The target is a PRD domain-containing protein from Faecalibaculum rodentium.

Target sequence: MLLWLKYTKYYIFNSATDRRKYMDRFQILLESGVIGQGTWEKTETVRTMLEQQLAPGDTLEMLLIHYAMALERQRRQEEIPALEAAVISEVMQDPRYQAASQLLSRIETETQCSFPVPEQQYLLVHLVNLMPA

Starting nanobody, numbered sequentially along the chain: EVQLVESGGGVVQPGGSLRLSCAASGSDFRPFFPAWYRQAPGKQRELVALITSSGSTKSADSVKGRFTISRVNAKDTVYLQMNSLRPEDTALYYCYMLYPNRWTMGPYWGQGTLVTVSS

Computed backbone of the complex, before any changes:
């Protein structure tokens, strides 16, 4: 598969330095043991799936880092506070919410994970912001 | 790393006006859902106003028509214009922003600025 051809616009348009910074971030996280190999592999599965319909860039990288960290928190049975009610209410009223919610469900299915509600809420903020207006 | 600093609170008579401001520092990323909350003594913190992802604004029913939230895109500064102030508006007012950073996304709160409305 020629996945790098799908990235040609991204590499040419975006600074190679910025792209390398995010790739270096995952390398740093993996080498330091903050994320495990399994988490990295699931994150790359999500990247491949999302780039079929969403543009690469900083917003996608931020989602992927958050996804990886959410997986590691789940492995360690670490909980996070739920998003403020008024904020999640606004996310749910966004016209992109239904598509973002469907995409989150696909992510969970493809990577065989089920996030607790607070983690889903933060992932939905990322996904809504990633989608075109 | 991200810090929010509120200012503009003070003592004002009923019917008066104040303008609160919140300056953000420590992030290159644009925040989501800038907002103002308030907490009166003995009450829970409540939303006062927020800016949605589309850029529109929403306000609590108790302050509609009197308070206006706004932002300055170039400076990551958020304002709350408070008009026709009432004694029940007396509270500690908090700036809120949902910031992505290099490793995660999370809520950030200022330390609060006190507004006292008394005759």
């Amino acid at each position: 598969m020629l996945l790098w051809l799908k990235y040609t616009k991204y590499y040419i348009f975006n600074s190679a330095t910025d792209r390398r910074k995010y790739m270096d971030r995952f390398q740093i996280l993996l080498e330091s043991g903050v994320i495990g190999q399994g988490t990295w592999e699931k994150t790359e599965t999500v990247r491949t799936m999302l780039e079929q319909q969403l543009a690469p860039g900083d917003t996608l990288e931020m989602l992927l880092i958050h996804y990886a960290m959410a997986l590691e928190r789940q492995r360690r049975q670490e909980e996070i506070p739920a998003l403020e009610a008024a904020v999640i209410s606004e996310v749910m009223q966004d016209p992109r919410y239904q598509a973002a919610s469907q995409l989150l469900s696909r992510i969970e299915t493809e990577t065989q994970c089920s996030f607790p509600v607070p983690e889903q809420q933060y992932l939905l903020v990322h996904l809504v912001n990633l989608m075109p207006a | 790393e991200v810090q929010l600093v509120e200012s503009g609170g003070g003592v004002v008579q009923p019917g008066g006006s104040l303008r609160l401001s919140c300056a953000a520092s420590g992030s290159d990323f644009r925040p989501f859902f800038p907002a103002w909350y308030r907490q009166a003594p003995g009450k829970q913190r409540e939303l006062v106003a927020l800016i949605t992802s589309s850029g529109s604004t929403k306000s609590a029913d108790s302050v509609k028509g009197r308070f206006t939230i706004s932002r300055v895109n170039a400076k990551d500064t958020v304002y709350l214009q408070m008009n026709s102030l009432r004694p029940e508006d007396t509270a500690l007012y908090y700036c809120y922003m949902l910031y992505p950073n290099r490793w995660t996304m999370g809520p950030y709160w200022g330390q609060g600025t006190l507004v006292t409305v008394s005759s």

All structures and binding outcomes here come from computation, and none has been measured.

## Mutant 1: position 33

What does histidine in place of Phe33 do in the binder's CDR1?

Prediction: Affinity decreases sharply, and the starting design remains the running best. Phe33 rests against the target's Val87, Glu90 and Val91, while the mutant cannot be placed reliably. A smaller, more polar ring probably suits those valines poorly.

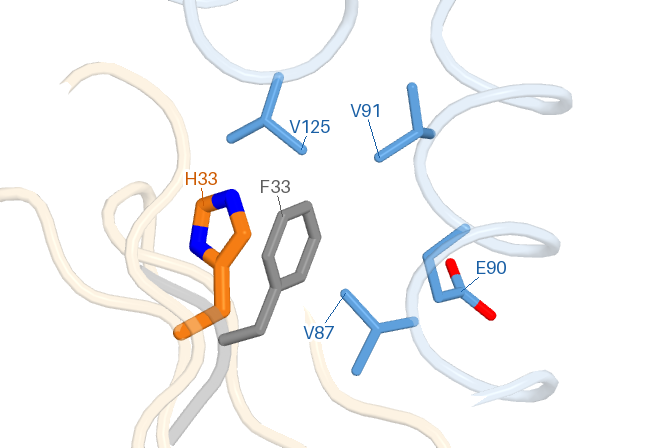
Histidine (orange) in place of Phe33 (gray), overlaid on the earlier pose, with target Val87, Glu90, Val91 and Val125 in blue. Here and below, any dashes link polar atoms that lie close in one sampled model; a bond that most other predictions lack is treated as absent in the text.

## Mutant 2: positions 104 and 105

How does CDR3 fare with glycine in place of Thr104 and leucine in place of Met105?

Prediction: The mutant outperforms the starting design in silico and becomes the running best. Like methionine, leucine lies against the target's Tyr122, Val125 and His126 and makes a backbone hydrogen bond to His66. Position 104 only grazes the target either way, but the binder's Trp103 now reaches target Met69. Glycine may let the loop settle, or leucine may fit more snugly; neither swap is tested alone.

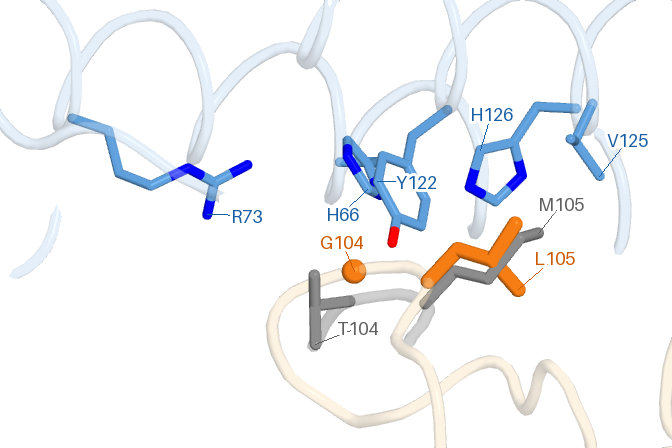
Glycine at 104 and leucine at 105, with target His66, Arg73, Tyr122, Val125 and His126.

## Mutant 3: positions 50 and 52

What if CDR2 carries asparagine in place of both Leu50 and Thr52?

Prediction: The pair is expected to hurt and is dropped. Leu50 sits against the target's Ala86 and Glu90, and Thr52 against Glu90. Asn50 hydrogen-bonds to Glu90 but leaves Ala86, while Asn52 hardly reaches Glu90. An exposed hydrogen bond, competing with water, may not repay the lost packing.

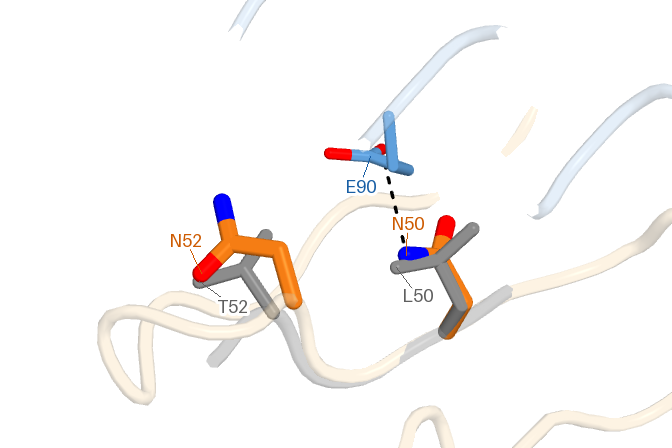
Asparagines at 50 and 52 near target Glu90, with the old binder overlaid on the new pose.

## Mutant 4: position 96

Does tryptophan in place of Tyr96 suit the base of CDR3?

Prediction: It underperforms in silico, so tyrosine stays. Tryptophan keeps tyrosine's contacts with target Glu84 and Val87 and adds Leu83. Despite small gains nearby, the binder's Phe33 loses target Glu90, and its Lys58 loses a hydrogen bond to Gln93. The larger ring may shift the neighbouring interface.

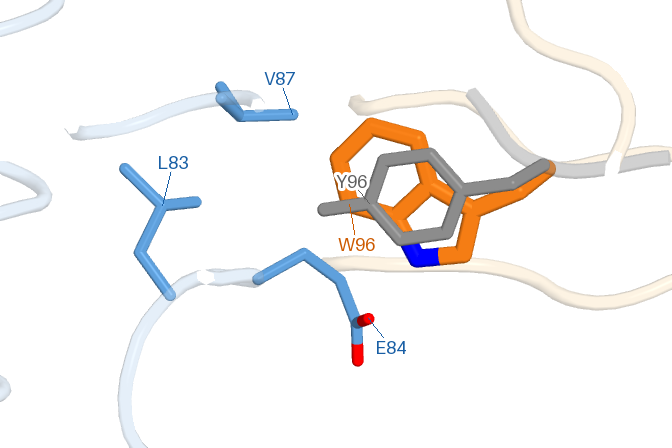
Tryptophan in place of Tyr96, with target Leu83, Glu84 and Val87.

## Mutant 5: position 32

What follows from leucine in place of Phe32 in CDR1?

Prediction: Affinity is about unchanged, and the running best keeps Phe32. Phenylalanine touches target Val125 and Asn129, whereas leucine touches only Asn129. The binder's Ser53 also gains a hydrogen bond to target Arg96. The aromatic ring appears dispensable here.

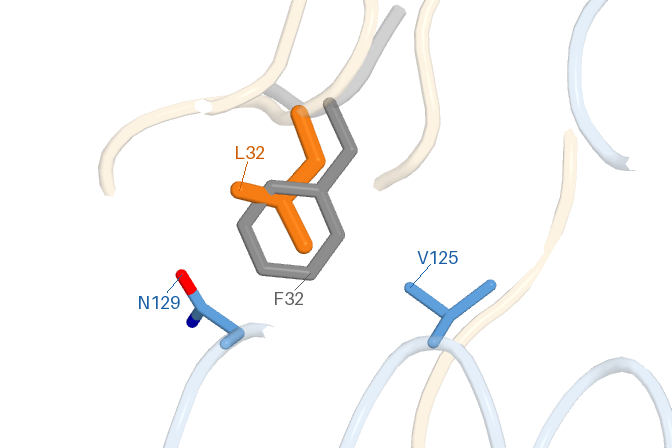
Leucine in place of Phe32, with target Val125 and Asn129.

## Mutant 6: position 58

How does threonine in place of Lys58 affect CDR2?

Prediction: The mutant performs on a par with the running best and is not adopted. Lysine forms a salt bridge with target Glu90 and a hydrogen bond to Gln93; threonine merely brushes Glu90. Those bonds may be worth little, or may be offset by new packing of the binder's Phe33 on target Val125 and Leu50 on Val87.

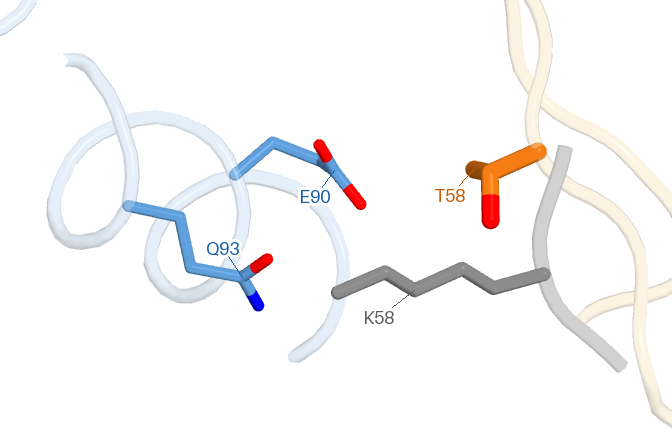
Threonine in place of Lys58, with target Glu90 and Gln93.

## Mutant 7: position 107

What happens with aspartate in place of Pro107 in CDR3?

Prediction: Affinity falls steeply, so proline stays. Aspartate keeps proline's contact with target Tyr122 and adds a hydrogen bond to it, but brings a negative charge close to target Glu84. Repulsion probably outweighs the new bond.

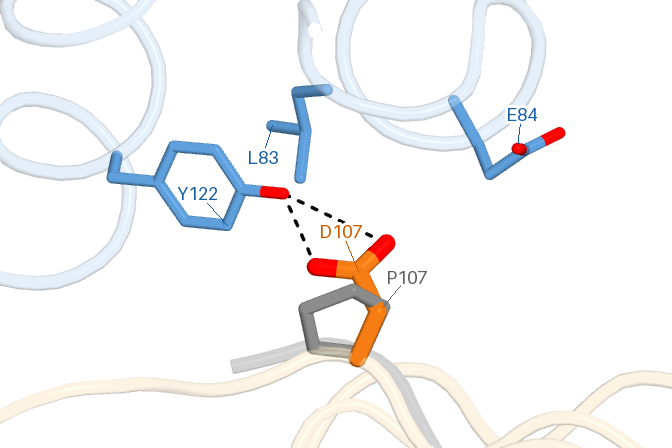
Aspartate in place of Pro107, with target Leu83, Glu84 and Tyr122.

## Mutant 8: positions 53 and 96

What comes of asparagine in place of Ser53 in CDR2, with arginine in place of Tyr96 in CDR3?

Prediction: The mutant underperforms badly in silico and is set aside. Asn53 lacks serine's hydrogen bond to target Asp94. The binder's Arg96 forms a salt bridge with target Glu84 but gives up Val87. Contacts also shift elsewhere, with binder Leu98 leaving target Val125 and Trp103 leaving Met69. Either swap could be disturbing the fit.

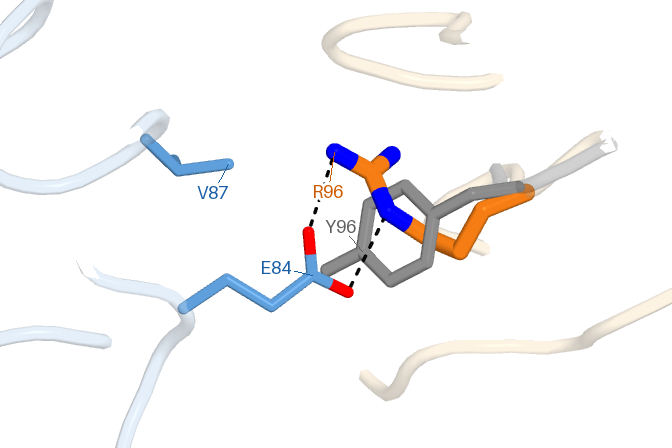
Arginine in place of Tyr96, with target Glu84 and Val87 and the old binder overlaid on the new pose.

## Mutant 9: position 29

Does tyrosine in place of Phe29 matter in CDR1?

Prediction: Affinity holds roughly level, and Phe29 is retained. Both rings lean on target Met62, and the added hydroxyl finds no steady partner, which may explain the tie.

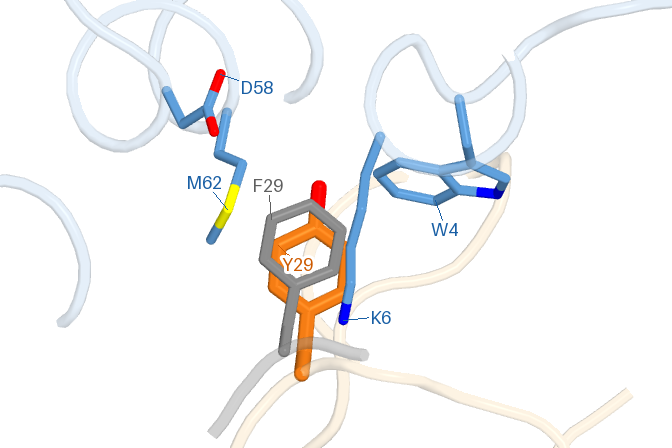
Tyrosine in place of Phe29, with target Trp4, Lys6, Asp58 and Met62.

## Mutant 10: position 58

What about asparagine in place of the binder's Lys58?

Prediction: Little changes in silico, and lysine stays. Asparagine trades the salt bridge with target Glu90 for a hydrogen bond and loses Gln93. Together with the threonine mutant, this suggests that position 58 needs no positive charge.

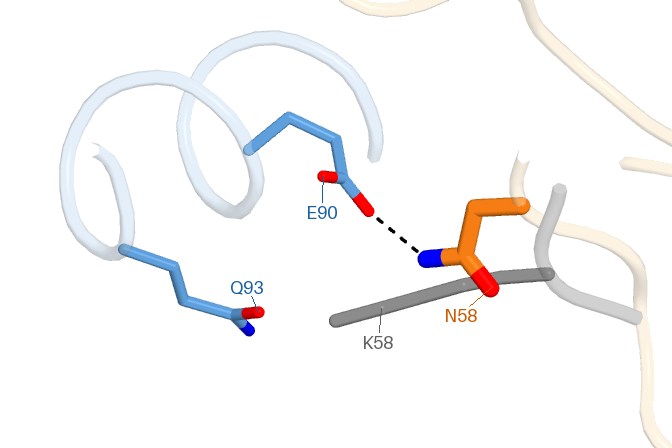
Asparagine in place of Lys58, with target Glu90 and Gln93.

## Mutant 11: position 100

How does CDR3 respond to asparagine in place of Pro100?

Prediction: Affinity increases, making this mutant the running best. Both residues rest on target Met62, so the contacts do not explain the gain. Removing proline's backbone constraint may let the loop relax.

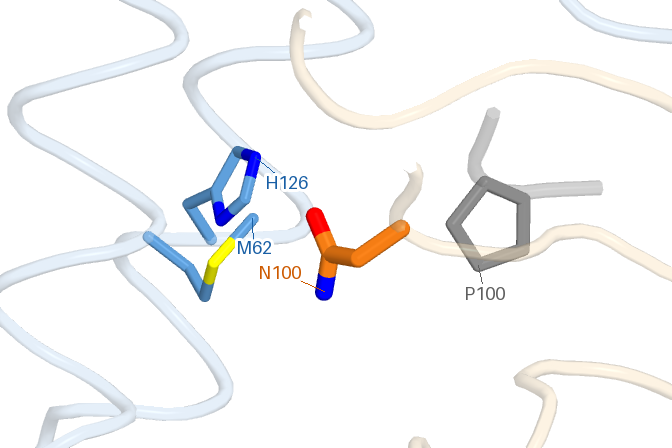
Asparagine in place of Pro100, with target Met62 and His126.

## Mutant 12: positions 28 and 107

What is the effect of isoleucine in place of Asp28 in CDR1, with glutamine in place of Pro107 in CDR3?

Prediction: The pair is expected to help, and both swaps enter the running best. Asp28 skims target Phe13 and Asn14, while isoleucine makes no lasting contact. Proline touches only target Tyr122, but glutamine lies against Leu83 and Tyr122, hydrogen-bonding to Tyr122 and the backbone of Ala82 and Glu84. A neutral amide can donate and accept hydrogen bonds without repelling Glu84. That is a plausible source of the gain, although the swaps are not separated.

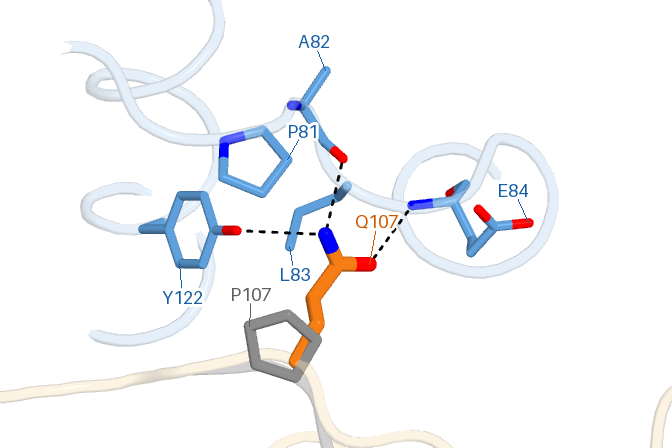
Glutamine in place of Pro107, with target Pro81, Ala82, Leu83, Glu84 and Tyr122.

## Mutant 13: position 103

What does phenylalanine in place of Trp103 do in CDR3?

Prediction: The mutant roughly matches the running best, which keeps tryptophan. Trp103 covers target Leu29, Val34 and Met69, and phenylalanine loses only Val34. The smaller ring seems sufficient for this hydrophobic patch.

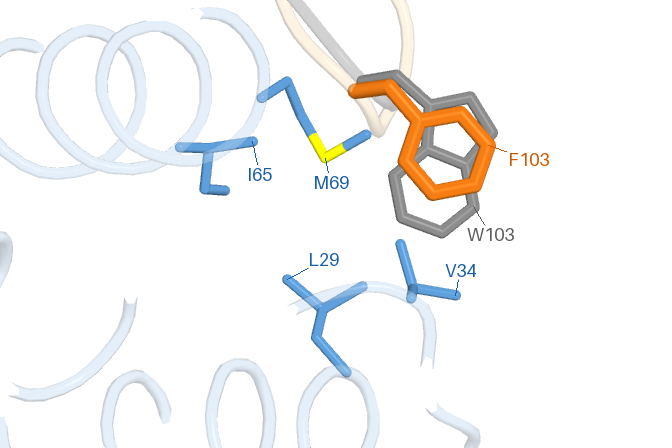
Phenylalanine in place of Trp103, with target Leu29, Val34, Ile65 and Met69.

## Mutant 14: positions 53 and 96

How does the binder fare with lysine in place of Ser53 and isoleucine in place of Tyr96?

Prediction: Affinity decreases, and neither swap is kept. Lysine exchanges the hydrogen bond to target Asp94 for one to Asn129 and approaches the like-charged target Arg96. Isoleucine retains target Glu84 but loses Val87, which binder Leu98 picks up. The binder's Gln107 also loses its hydrogen bond to Tyr122. Repulsion, altered packing or both may be responsible.

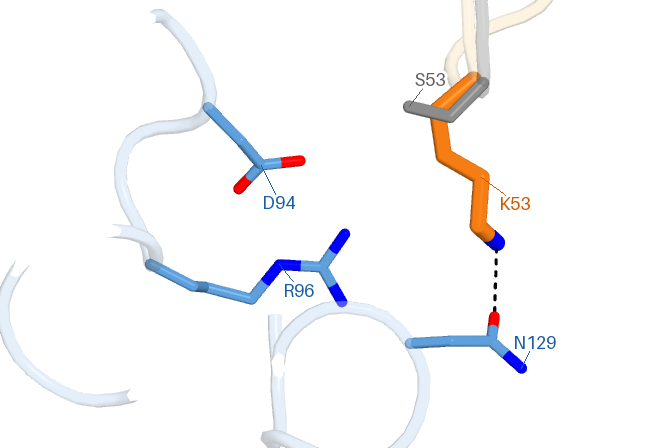
Lysine in place of Ser53, with target Asp94, Arg96 and Asn129.

## Mutant 15: positions 103 and 107

What if CDR3 combines phenylalanine in place of Trp103 with leucine in place of Gln107?

Prediction: The combination is expected to hurt greatly and is discarded. Phe103 holds target Met69 but trades Leu29 and Val34 for Trp4. Leucine still touches target Leu83 and Tyr122 but cannot make glutamine's side-chain hydrogen bonds. Since Phe103 alone makes little difference, losing glutamine is the likelier cause.

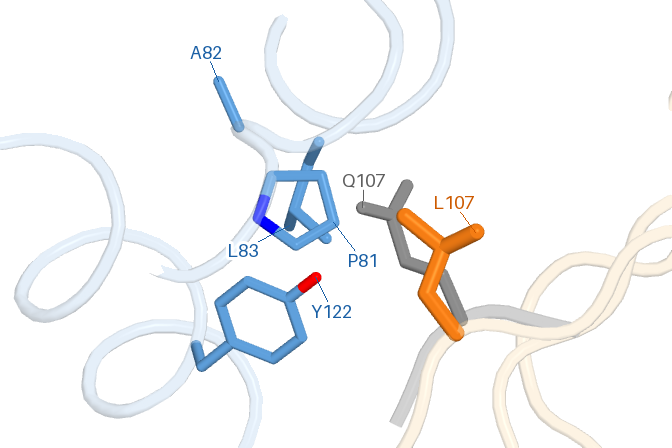
Leucine in place of Gln107, with target Pro81, Ala82, Leu83 and Tyr122 and the old binder overlaid on the new pose.

## Mutant 16: positions 50 and 104

What results from tyrosine in place of Leu50 in CDR2 and aspartate in place of Gly104 in CDR3?

Prediction: The mutant underperforms the running best in silico and is not kept. Tyrosine hydrogen-bonds to target Glu90 but leaves Ala86. Where glycine hardly touches the target, aspartate meets His66 and forms a salt bridge with Arg73. However, binder Phe32, Phe33 and Ser53 lose target Val125, Val91 and Asp94, respectively. Either larger side chain may be displacing these contacts.

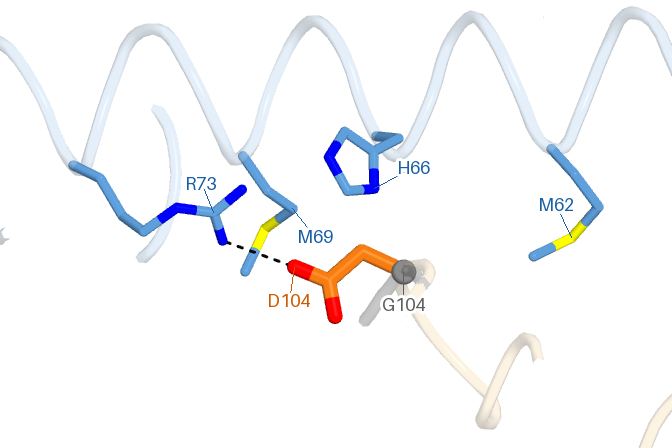
Aspartate in place of Gly104, with target Met62, His66, Met69 and Arg73.

## Mutant 17: positions 105 and 106

How does CDR3 take glutamate in place of Leu105 and alanine in place of Gly106?

Prediction: Affinity drops markedly, and the running best stands. Glutamate keeps the backbone hydrogen bond to target His66 and contact with Tyr122 and His126, but loses Val125. Position 106 only brushes Tyr122 either way, while binder Gln107 stops packing against it. Burying a charge is probably costly, though alanine may also strain the loop.

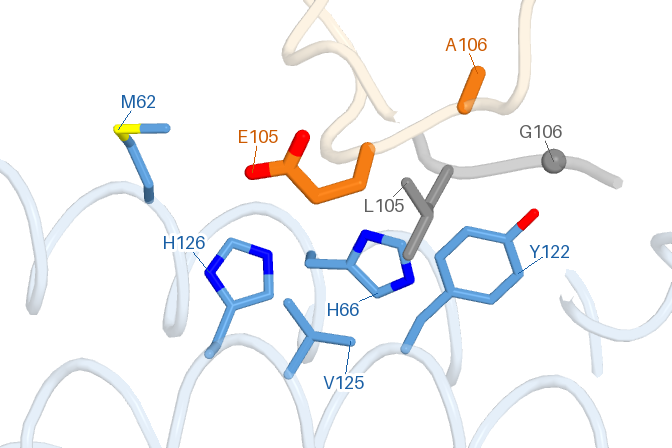
Glutamate at 105 and alanine at 106, with target Met62, His66, Tyr122, Val125 and His126.

## What this target wants

The overall best is mutant 12, which carries Ile28, Asn100, Gly104, Leu105 and Gln107. It far outperforms the starting design in silico, with a confidently modelled interface.

Final sequence: EVQLVESGGGVVQPGGSLRLSCAASGSIFRPFFPAWYRQAPGKQRELVALITSSGSTKSADSVKGRFTISRVNAKDTVYLQMNSLRPEDTALYYCYMLYNNRWGLGQYWGQGTLVTVSS

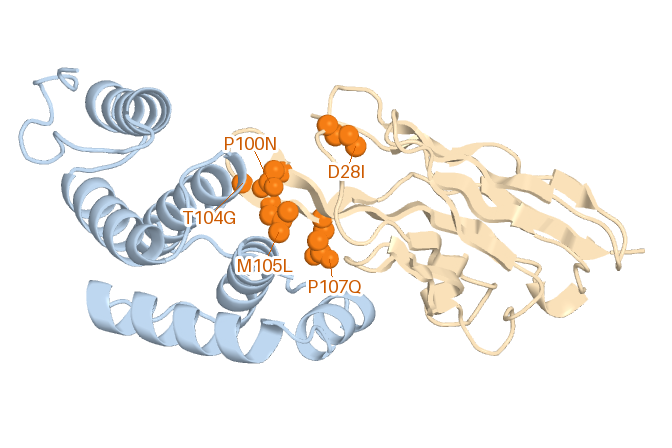
The final complex, with the target pale blue, the binder pale orange and side chains that differ from the start as orange spheres.

The predictions favor a hydrophobic centre: binder Phe33 against target Val87 and Val91, Tyr96 against Glu84 and Val87, and Leu105 against Tyr122, Val125 and His126. At binder position 107, they favor glutamine, a neutral side chain that hydrogen-bonds to the target's Ala82–Glu84 loop and Tyr122.

Around that centre, they favor asparagine over proline at 100 and accept either tryptophan or phenylalanine at 103. Paired swaps tentatively support keeping Leu50, Thr52, Ser53, Gly104 and Gly106, while positions 29, 32 and 58 tolerate the alternatives tried.

The predictions argue against histidine at 33, tryptophan at 96, aspartate at 107, and probably leucine at 107 and glutamate at 105. They give no support to adding a salt bridge or hydrogen bond at the expense of existing packing.